# Mutations in a nanobody designed against human RIN2

The target is human Ras and Rab interactor 2 (RIN2).

Target sequence: FQNYLRVAFQEVNSGCTGKTLLVRPYITTEDVCQICAEKFKVGDPEEYSLFLFVDETWQQLAEDTYPQKIKAELHSRPQPHIFHFVYKRIKN

Starting nanobody, numbered sequentially along the chain: QLQLQESGPGLVKPSETLSLTCTVSGGSISSRSYYWGWIRQPPGKGLEWIGHIYHSGSTYYNPSLQNRVTISVDTSKNQFSLKLSSVTAADTAVYYCARHKGYSYDRTPTFDYRGQGTLVTVSS

The predicted pose of the binder on its target:
Amino acid sequence: FQNYLRVAFQEVNSGCTGKTLLVRPYITTEDVCQICAEKFKVGDPEEYSLFLFVDETWQQLAEDTYPQKIKAELHSRPQPHIFHFVYKRIKN
Amino acid sequence: QLQLQESGPGLVKPSETLSLTCTVSGGSISSRSYYWGWIRQPPGKGLEWIGHIYHSGSTYYNPSLQNRVTISVDTSKNQFSLKLSSVTAADTAVYYCARHKGYSYDRTPTFDYRGQGTLVTVSS
């Protein structure tokens, strides 16, 4: 398991920024969202979630999923996939 | 005990919209841990994943079907639904609603509960 997770922050009226988070190997999506709410200084964290963007599609990650495990699975594919973990508003 | 039950018309005319509802009992659809999905099995073929919805309304669809699929959730009724537009005979199948946990972006998600299934026939 890796100790780093790259997360992009997407907001409607600002550019996309990113941070590399130092995280436990078994961090949950819920925990990542808590860290992101603090790091990106959102005032309404219940309106945000972590999403996976891969193959031009979005999927909201359920709270007890494991981003480091997802990353490892995506890297294990025969062909590398370009993917992003994105902290963004659920409605957008 | 959690139960999922499909309901809806068993016969749909070509070019019309197939519409099914899944009623969840013995547990809440508003779970933050699970996705609520639809799968189908055409006669003599394997299971095909259609898509799923999270309680927030966020959806993820099989790319081969996404142009024609809408999955919706009604948390007040503890239900979620499938609409598949512009149906043809190829859409004849047993349709199942299901609950699954975890993530799988390019393959059928693993599910832990499934309804009994309902046959939908597309025919004139």

Nothing here is measured in the laboratory; structures and outcomes alike are computed predictions.

1. The starting design serves as the first template and receives S104→V in CDR3, where the serine has no stable contact with the target. The predicted verdict is neutral. V104 hydrogen-bonds to target Q59 through its backbone, while binder Y103 leaves that glutamine and bonds to target E73. These and other small shifts may offset one another, and the template is unchanged.

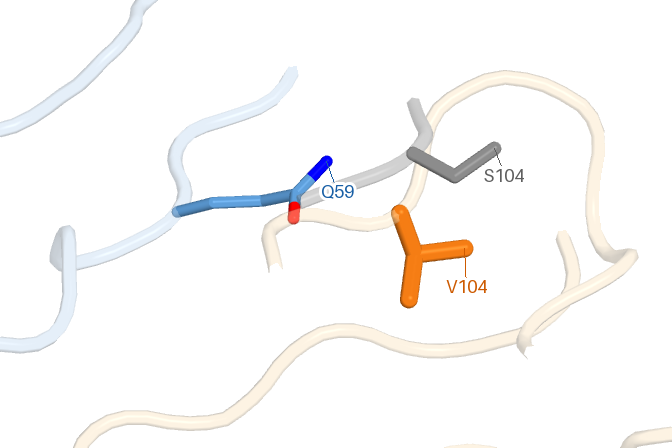
S104→V beside target Q59, with the old side chain in gray, the new one in orange and the target in blue. These views use one predicted model apiece and draw its polar contacts as dashes; the text goes by what most predictions agree on, which may be fewer bonds.

2. Consider S58→N in CDR2 with D106→G in CDR3, which replace a serine resting against target Q60 and an aspartate salt-bridged to target R77. The pair tends to leave predicted binding alone. N58 hydrogen-bonds to target Q60 and reaches target F51. G106 makes no lasting contact, but binder R107 gains a salt bridge to target E73, which may compensate for the one removed. Neither mutation is kept.

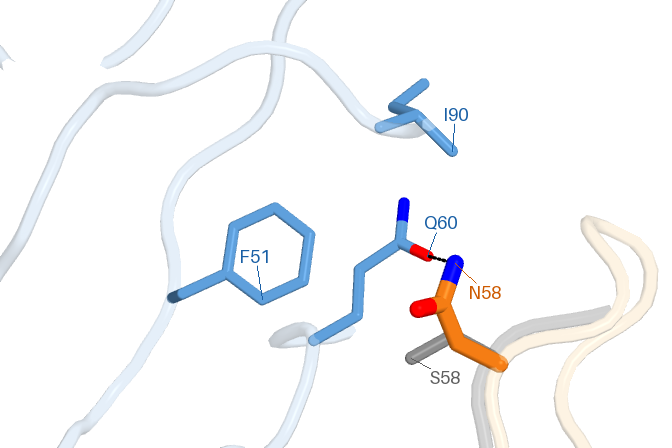
S58→N with target F51, Q60 and I90.

3. This variant combines S33→T in CDR1, S56→T in CDR2, Q66→K in the framework and D106→G. In the template, S33 and S56 hydrogen-bond to target D64 and Q60 respectively, Q66 has no regular partner, and D106 pairs with target R77. Should the set be adopted, the target is expected to be held about equally tightly. T33 leans on target D64, and T56 keeps its hydrogen bond while packing against target Q60 and I90. Binder R107 again pairs with target E73, so contacts appear to be traded without net benefit. The template stands.

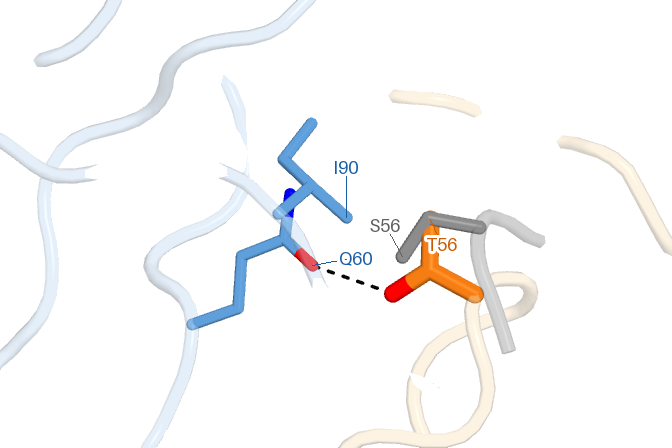
S56→T with target Q60 and I90.

4. K101→R, D106→G and T110→E all lie in CDR3, where K101 and D106 form salt bridges to target D64 and R77, and T110 makes no consistent contact. Our model estimates that binding hardly changes. R101 only grazes target D64, so arginine does not reproduce the lysine's pairing despite its charge, and neither G106 nor E110 engages the target. Binder Y105 exchanges packing against target V54 and H81 for contacts with target E73, perhaps cushioning the losses. The variant is set aside.

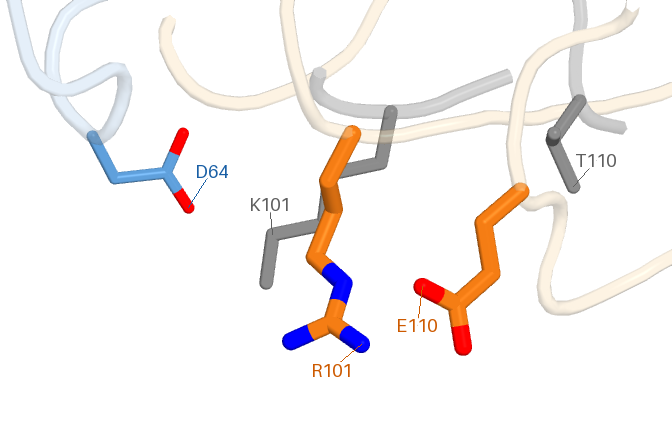
K101→R and T110→E with target D64.

5. S58→N, S104→I and D106→G are joined by the framework mutations Q66→K and N67→D. Of the old residues, only S58 and D106 touch the target consistently, at its Q60 and R77. With these mutations, the modelled association seems to improve. N58 still rests on target Q60, G106 skims target R77, and the other three have no stable partner. Binder Y105 gains a backbone hydrogen bond to target R77, while binder S33 loses its bond to target D64. A flexible glycine beside Y105 might help the loop settle, but it also appears in three neutral variants, and no single mutation can be credited. This variant becomes the template.

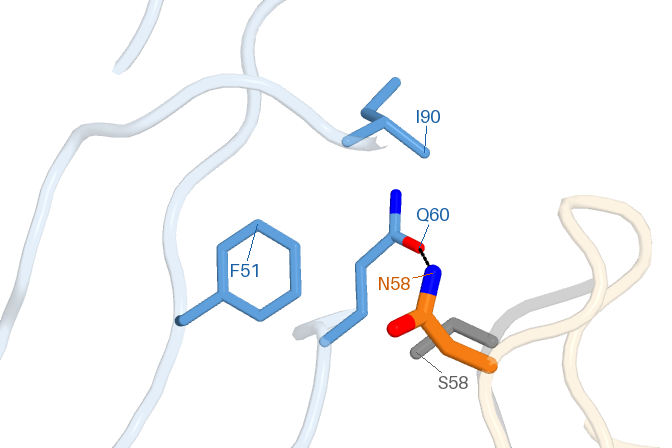
S58→N near target F51, Q60 and I90.

6. R32→K and S33→R alter CDR1. R32 holds target E63 through packing, a salt bridge and a hydrogen bond between backbones, whereas S33 only brushes target A62 and D64. The computed verdict is neutral. K32 keeps the packing and backbone bond without the salt bridge, and R33 lies against target D64. That bridge may therefore be dispensable, although simultaneous shifts in CDR3 complicate the reading. The template is retained.

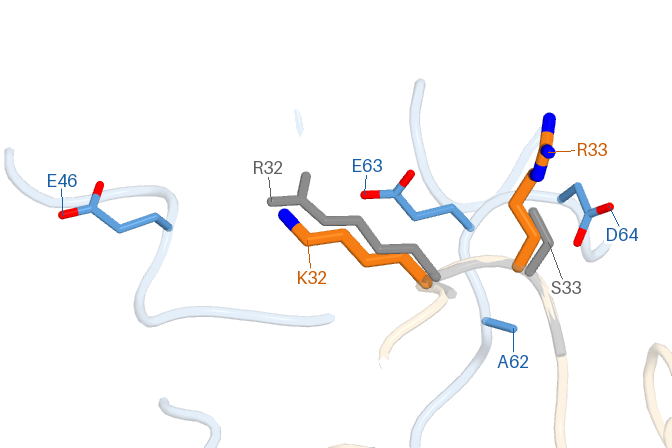
R32→K and S33→R with target A62, E63 and D64.

7. Consider Y34→F in CDR1, at a position without a settled contact, together with Y103→T in CDR3, where the tyrosine lies against target Q59. The pair tends to worsen predicted binding. F34 remains unengaged and T103 touches target I70, while binder Y105 abandons target V54 and D55 for target L52 and I70. A plausible reading is that threonine is too small to cover this hydrophobic patch, drawing Y105 out of place, though a contribution from F34 cannot be excluded. Both mutations are dropped.

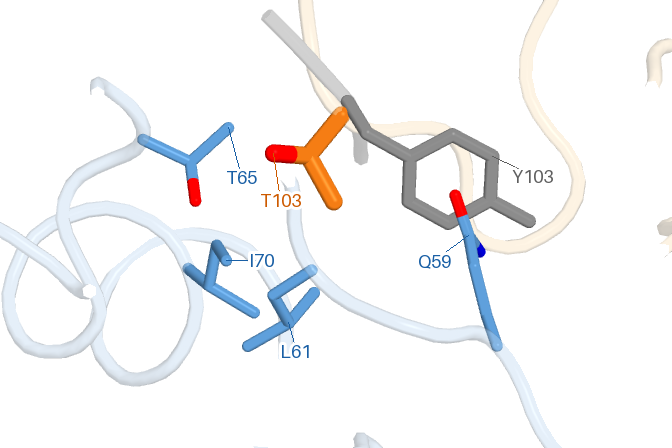
Y103→T among target Q59, L61, T65 and I70.

8. The reversion N58→S accompanies I104→F and T110→E. N58 sits against target Q60, and the other two residues lack regular contacts. Should these mutations be adopted, the target is predicted to be held slightly more weakly. S58 hydrogen-bonds to the backbone of target Q60, F104 makes only glancing contact with target I70 and E73, and E110 stays free. Lost packing at binder position 58 or a poorly seated ring at 104 could explain the small cost. The template is unchanged.

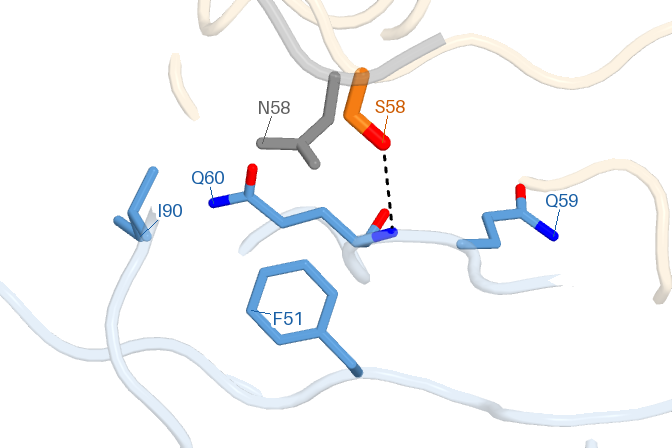
N58→S with target F51, Q59, Q60 and I90.

9. K66→R in the framework and T110→E in CDR3 replace two residues with no persistent target contact. Our model estimates that they boost binding slightly. R66 just reaches target T57, E110 has no partner, and binder Y105 gains packing against target R77. The mutated residues' own contacts do not explain the gain, which may be indirect. Both mutations enter the template.

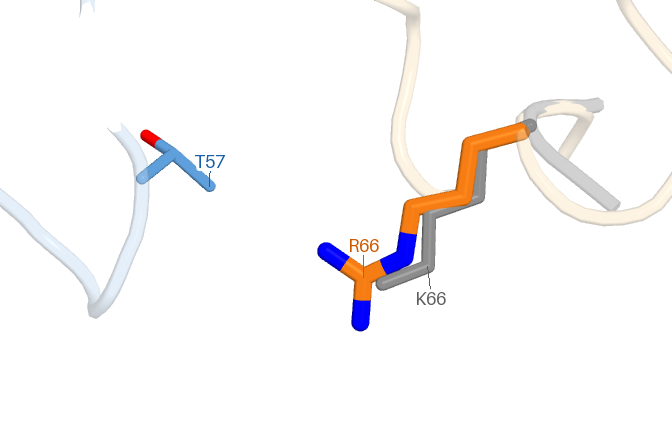
K66→R beside target T57.

10. S56→T is tested alone, replacing a CDR2 serine that hydrogen-bonds to target Q60. With this mutation, the predicted association seems to hold. Threonine preserves the hydroxyl and its bond, and with its extra methyl group it also packs against target Q60 and I90. The added packing appears to be worth little by itself, and the template keeps serine.

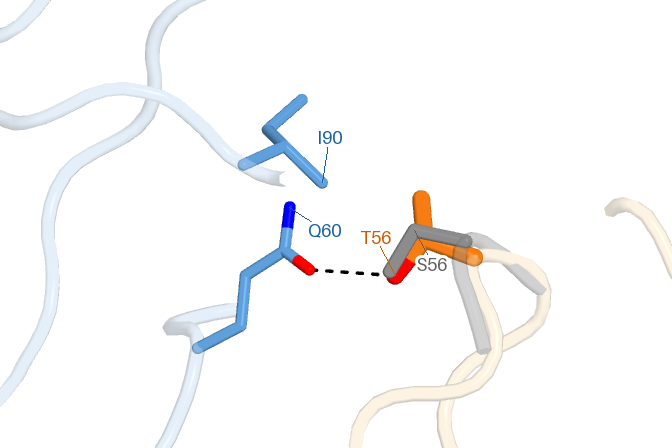
S56→T next to target Q60 and I90.

11. S33→H and Y35→N in CDR1 are combined with Y103→D in CDR3. S33 lightly touches target A62 and D64. Y35 hydrogen-bonds to the backbone of target Q60 and A62 and rests on the latter, while Y103 covers target L52 and I70 and bonds to target E73. The predicted verdict is a large loss. The binder can no longer be placed reliably, so new contacts cannot be described. Asparagine is probably too short to make the tyrosine's bonds, and aspartate would bring a charge to a hydrophobic patch, but the three effects cannot be separated. None is carried forward.

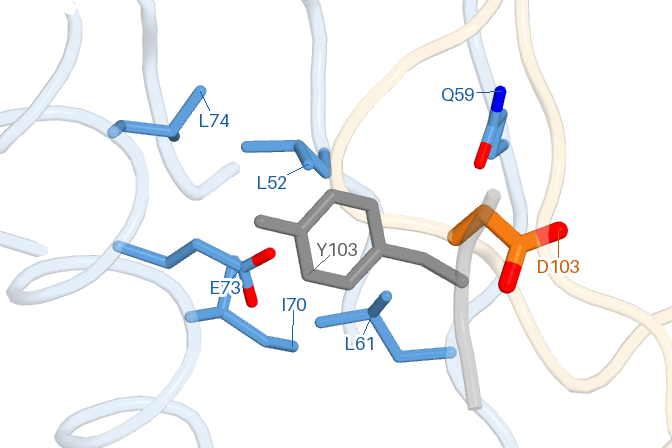
Y103→D with target L52, I70, E73 and L74.

12. Consider H55→Y and S56→T in CDR2 with Y103→F. H55 has no stable contact, S56 bonds to target Q60, and Y103 lies on target L52 and I70 while bonding to target E73. The combination tends to improve predicted binding. F103 gives up the hydrogen bond and extends its packing to target L74, a nonpolar setting that suits phenylalanine. T56 adds the packing that is neutral on its own, and Y55 finds no lasting partner. The contacts do not establish which mutation is responsible, and all three pass into the template.

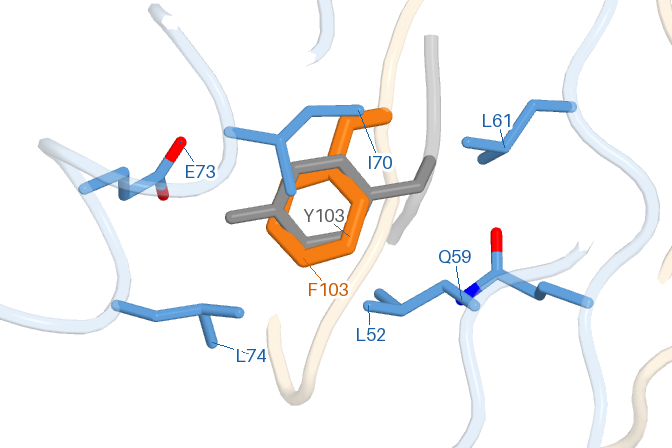
Y103→F with target L52, I70, E73 and L74.

13. Y105→E replaces a CDR3 tyrosine that lies against target V54, D55, L74 and H81, hydrogen-bonds to target D55 and H81, and makes a backbone bond to target R77. Should it be adopted, the target is expected to be held far more weakly. E105 still touches target V54 and L74, and gains a hydrogen bond to target Q59 and a salt bridge to target R77. However, it loses the tyrosine's hydrogen bonds and brings a negative charge close to target D55. Repulsion and the missing ring probably outweigh the new pairing, and the template keeps Y105.

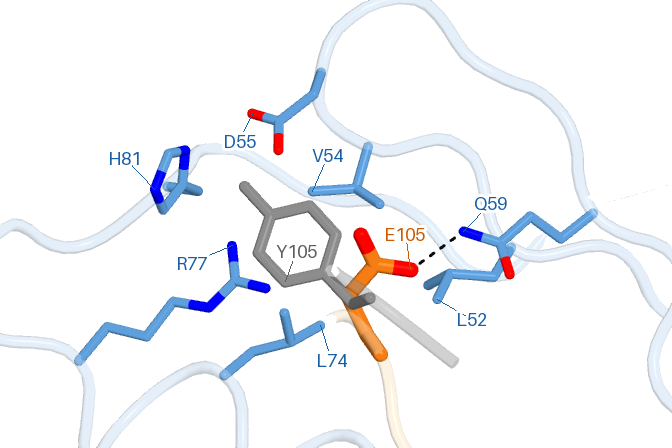
Y105→E among target V54, D55, Q59, L74, R77 and H81.

14. T56→S, R66→K and F103→Y restore earlier residues. T56 contacts target Q60 and I90, R66 grazes target T57, and F103 covers target L52, I70 and L74. Our model estimates that binding is essentially unchanged. S56 keeps its hydrogen bond without the packing, K66 remains marginal, and Y103 covers target L52 and I70 only. Either aromatic residue thus seems adequate at binder position 103. The retained Y55 may have contributed to the gain in variant 12, although no contact accounts for this. The template stands.

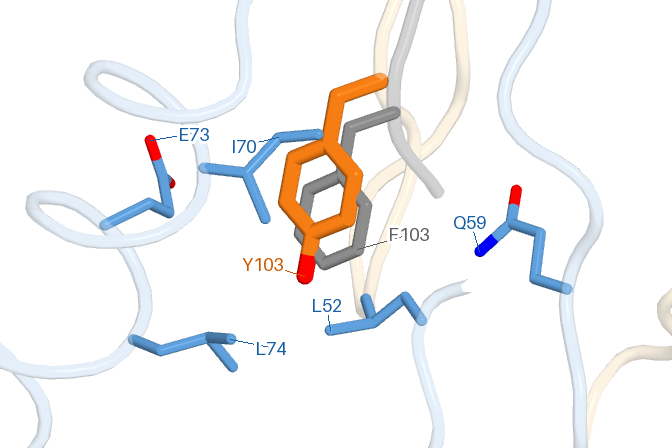
F103→Y with target L52, Q59, I70, E73 and L74.

The best design overall is variant 12, which carries H55→Y, S56→T, S58→N, Q66→R, N67→D, Y103→F, S104→I, D106→G and T110→E. It is predicted to bind far better than the starting design, with moderate confidence in the modelled interface.

Final sequence: QLQLQESGPGLVKPSETLSLTCTVSGGSISSRSYYWGWIRQPPGKGLEWIGHIYYTGNTYYNPSLRDRVTISVDTSKNQFSLKLSSVTAADTAVYYCARHKGFIYGRTPEFDYRGQGTLVTVSS

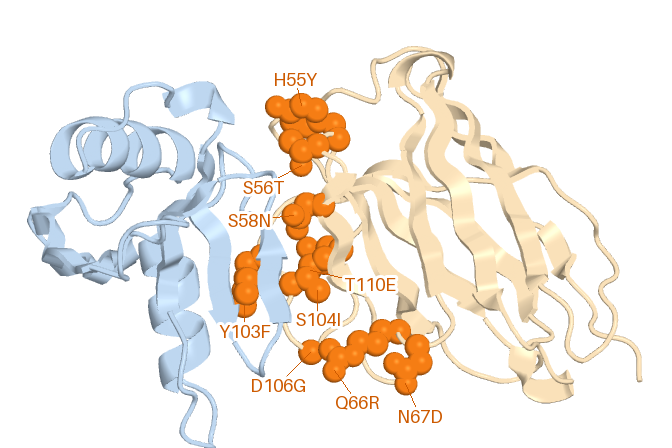
The final complex, with the target in pale blue, the binder in pale orange and the side chains that differ from the start as orange spheres.

Against RIN2, the predictions favor two aromatic residues in CDR3. The clearest case is tyrosine at binder position 105, which combines packing against target V54 and L74 with hydrogen bonds to target D55 and H81. Position 103 takes phenylalanine or tyrosine over target L52 and I70. Along the target stretch from Q59 to D64, the favored binder uses R32 and Y35 to bond to the backbone, Y54, N58 and Y60 for packing, serine or threonine at 56 for a hydrogen bond, and K101 for a salt bridge, although most of these are not tested individually. Binder Y55, I104 and G106 are supported only as members of improving combinations, and individual salt bridges appear replaceable. The predictions disfavor glutamate at binder position 105, as well as combinations that put a small polar or acidic residue in place of the ring at 103, especially the one that also removes Y35.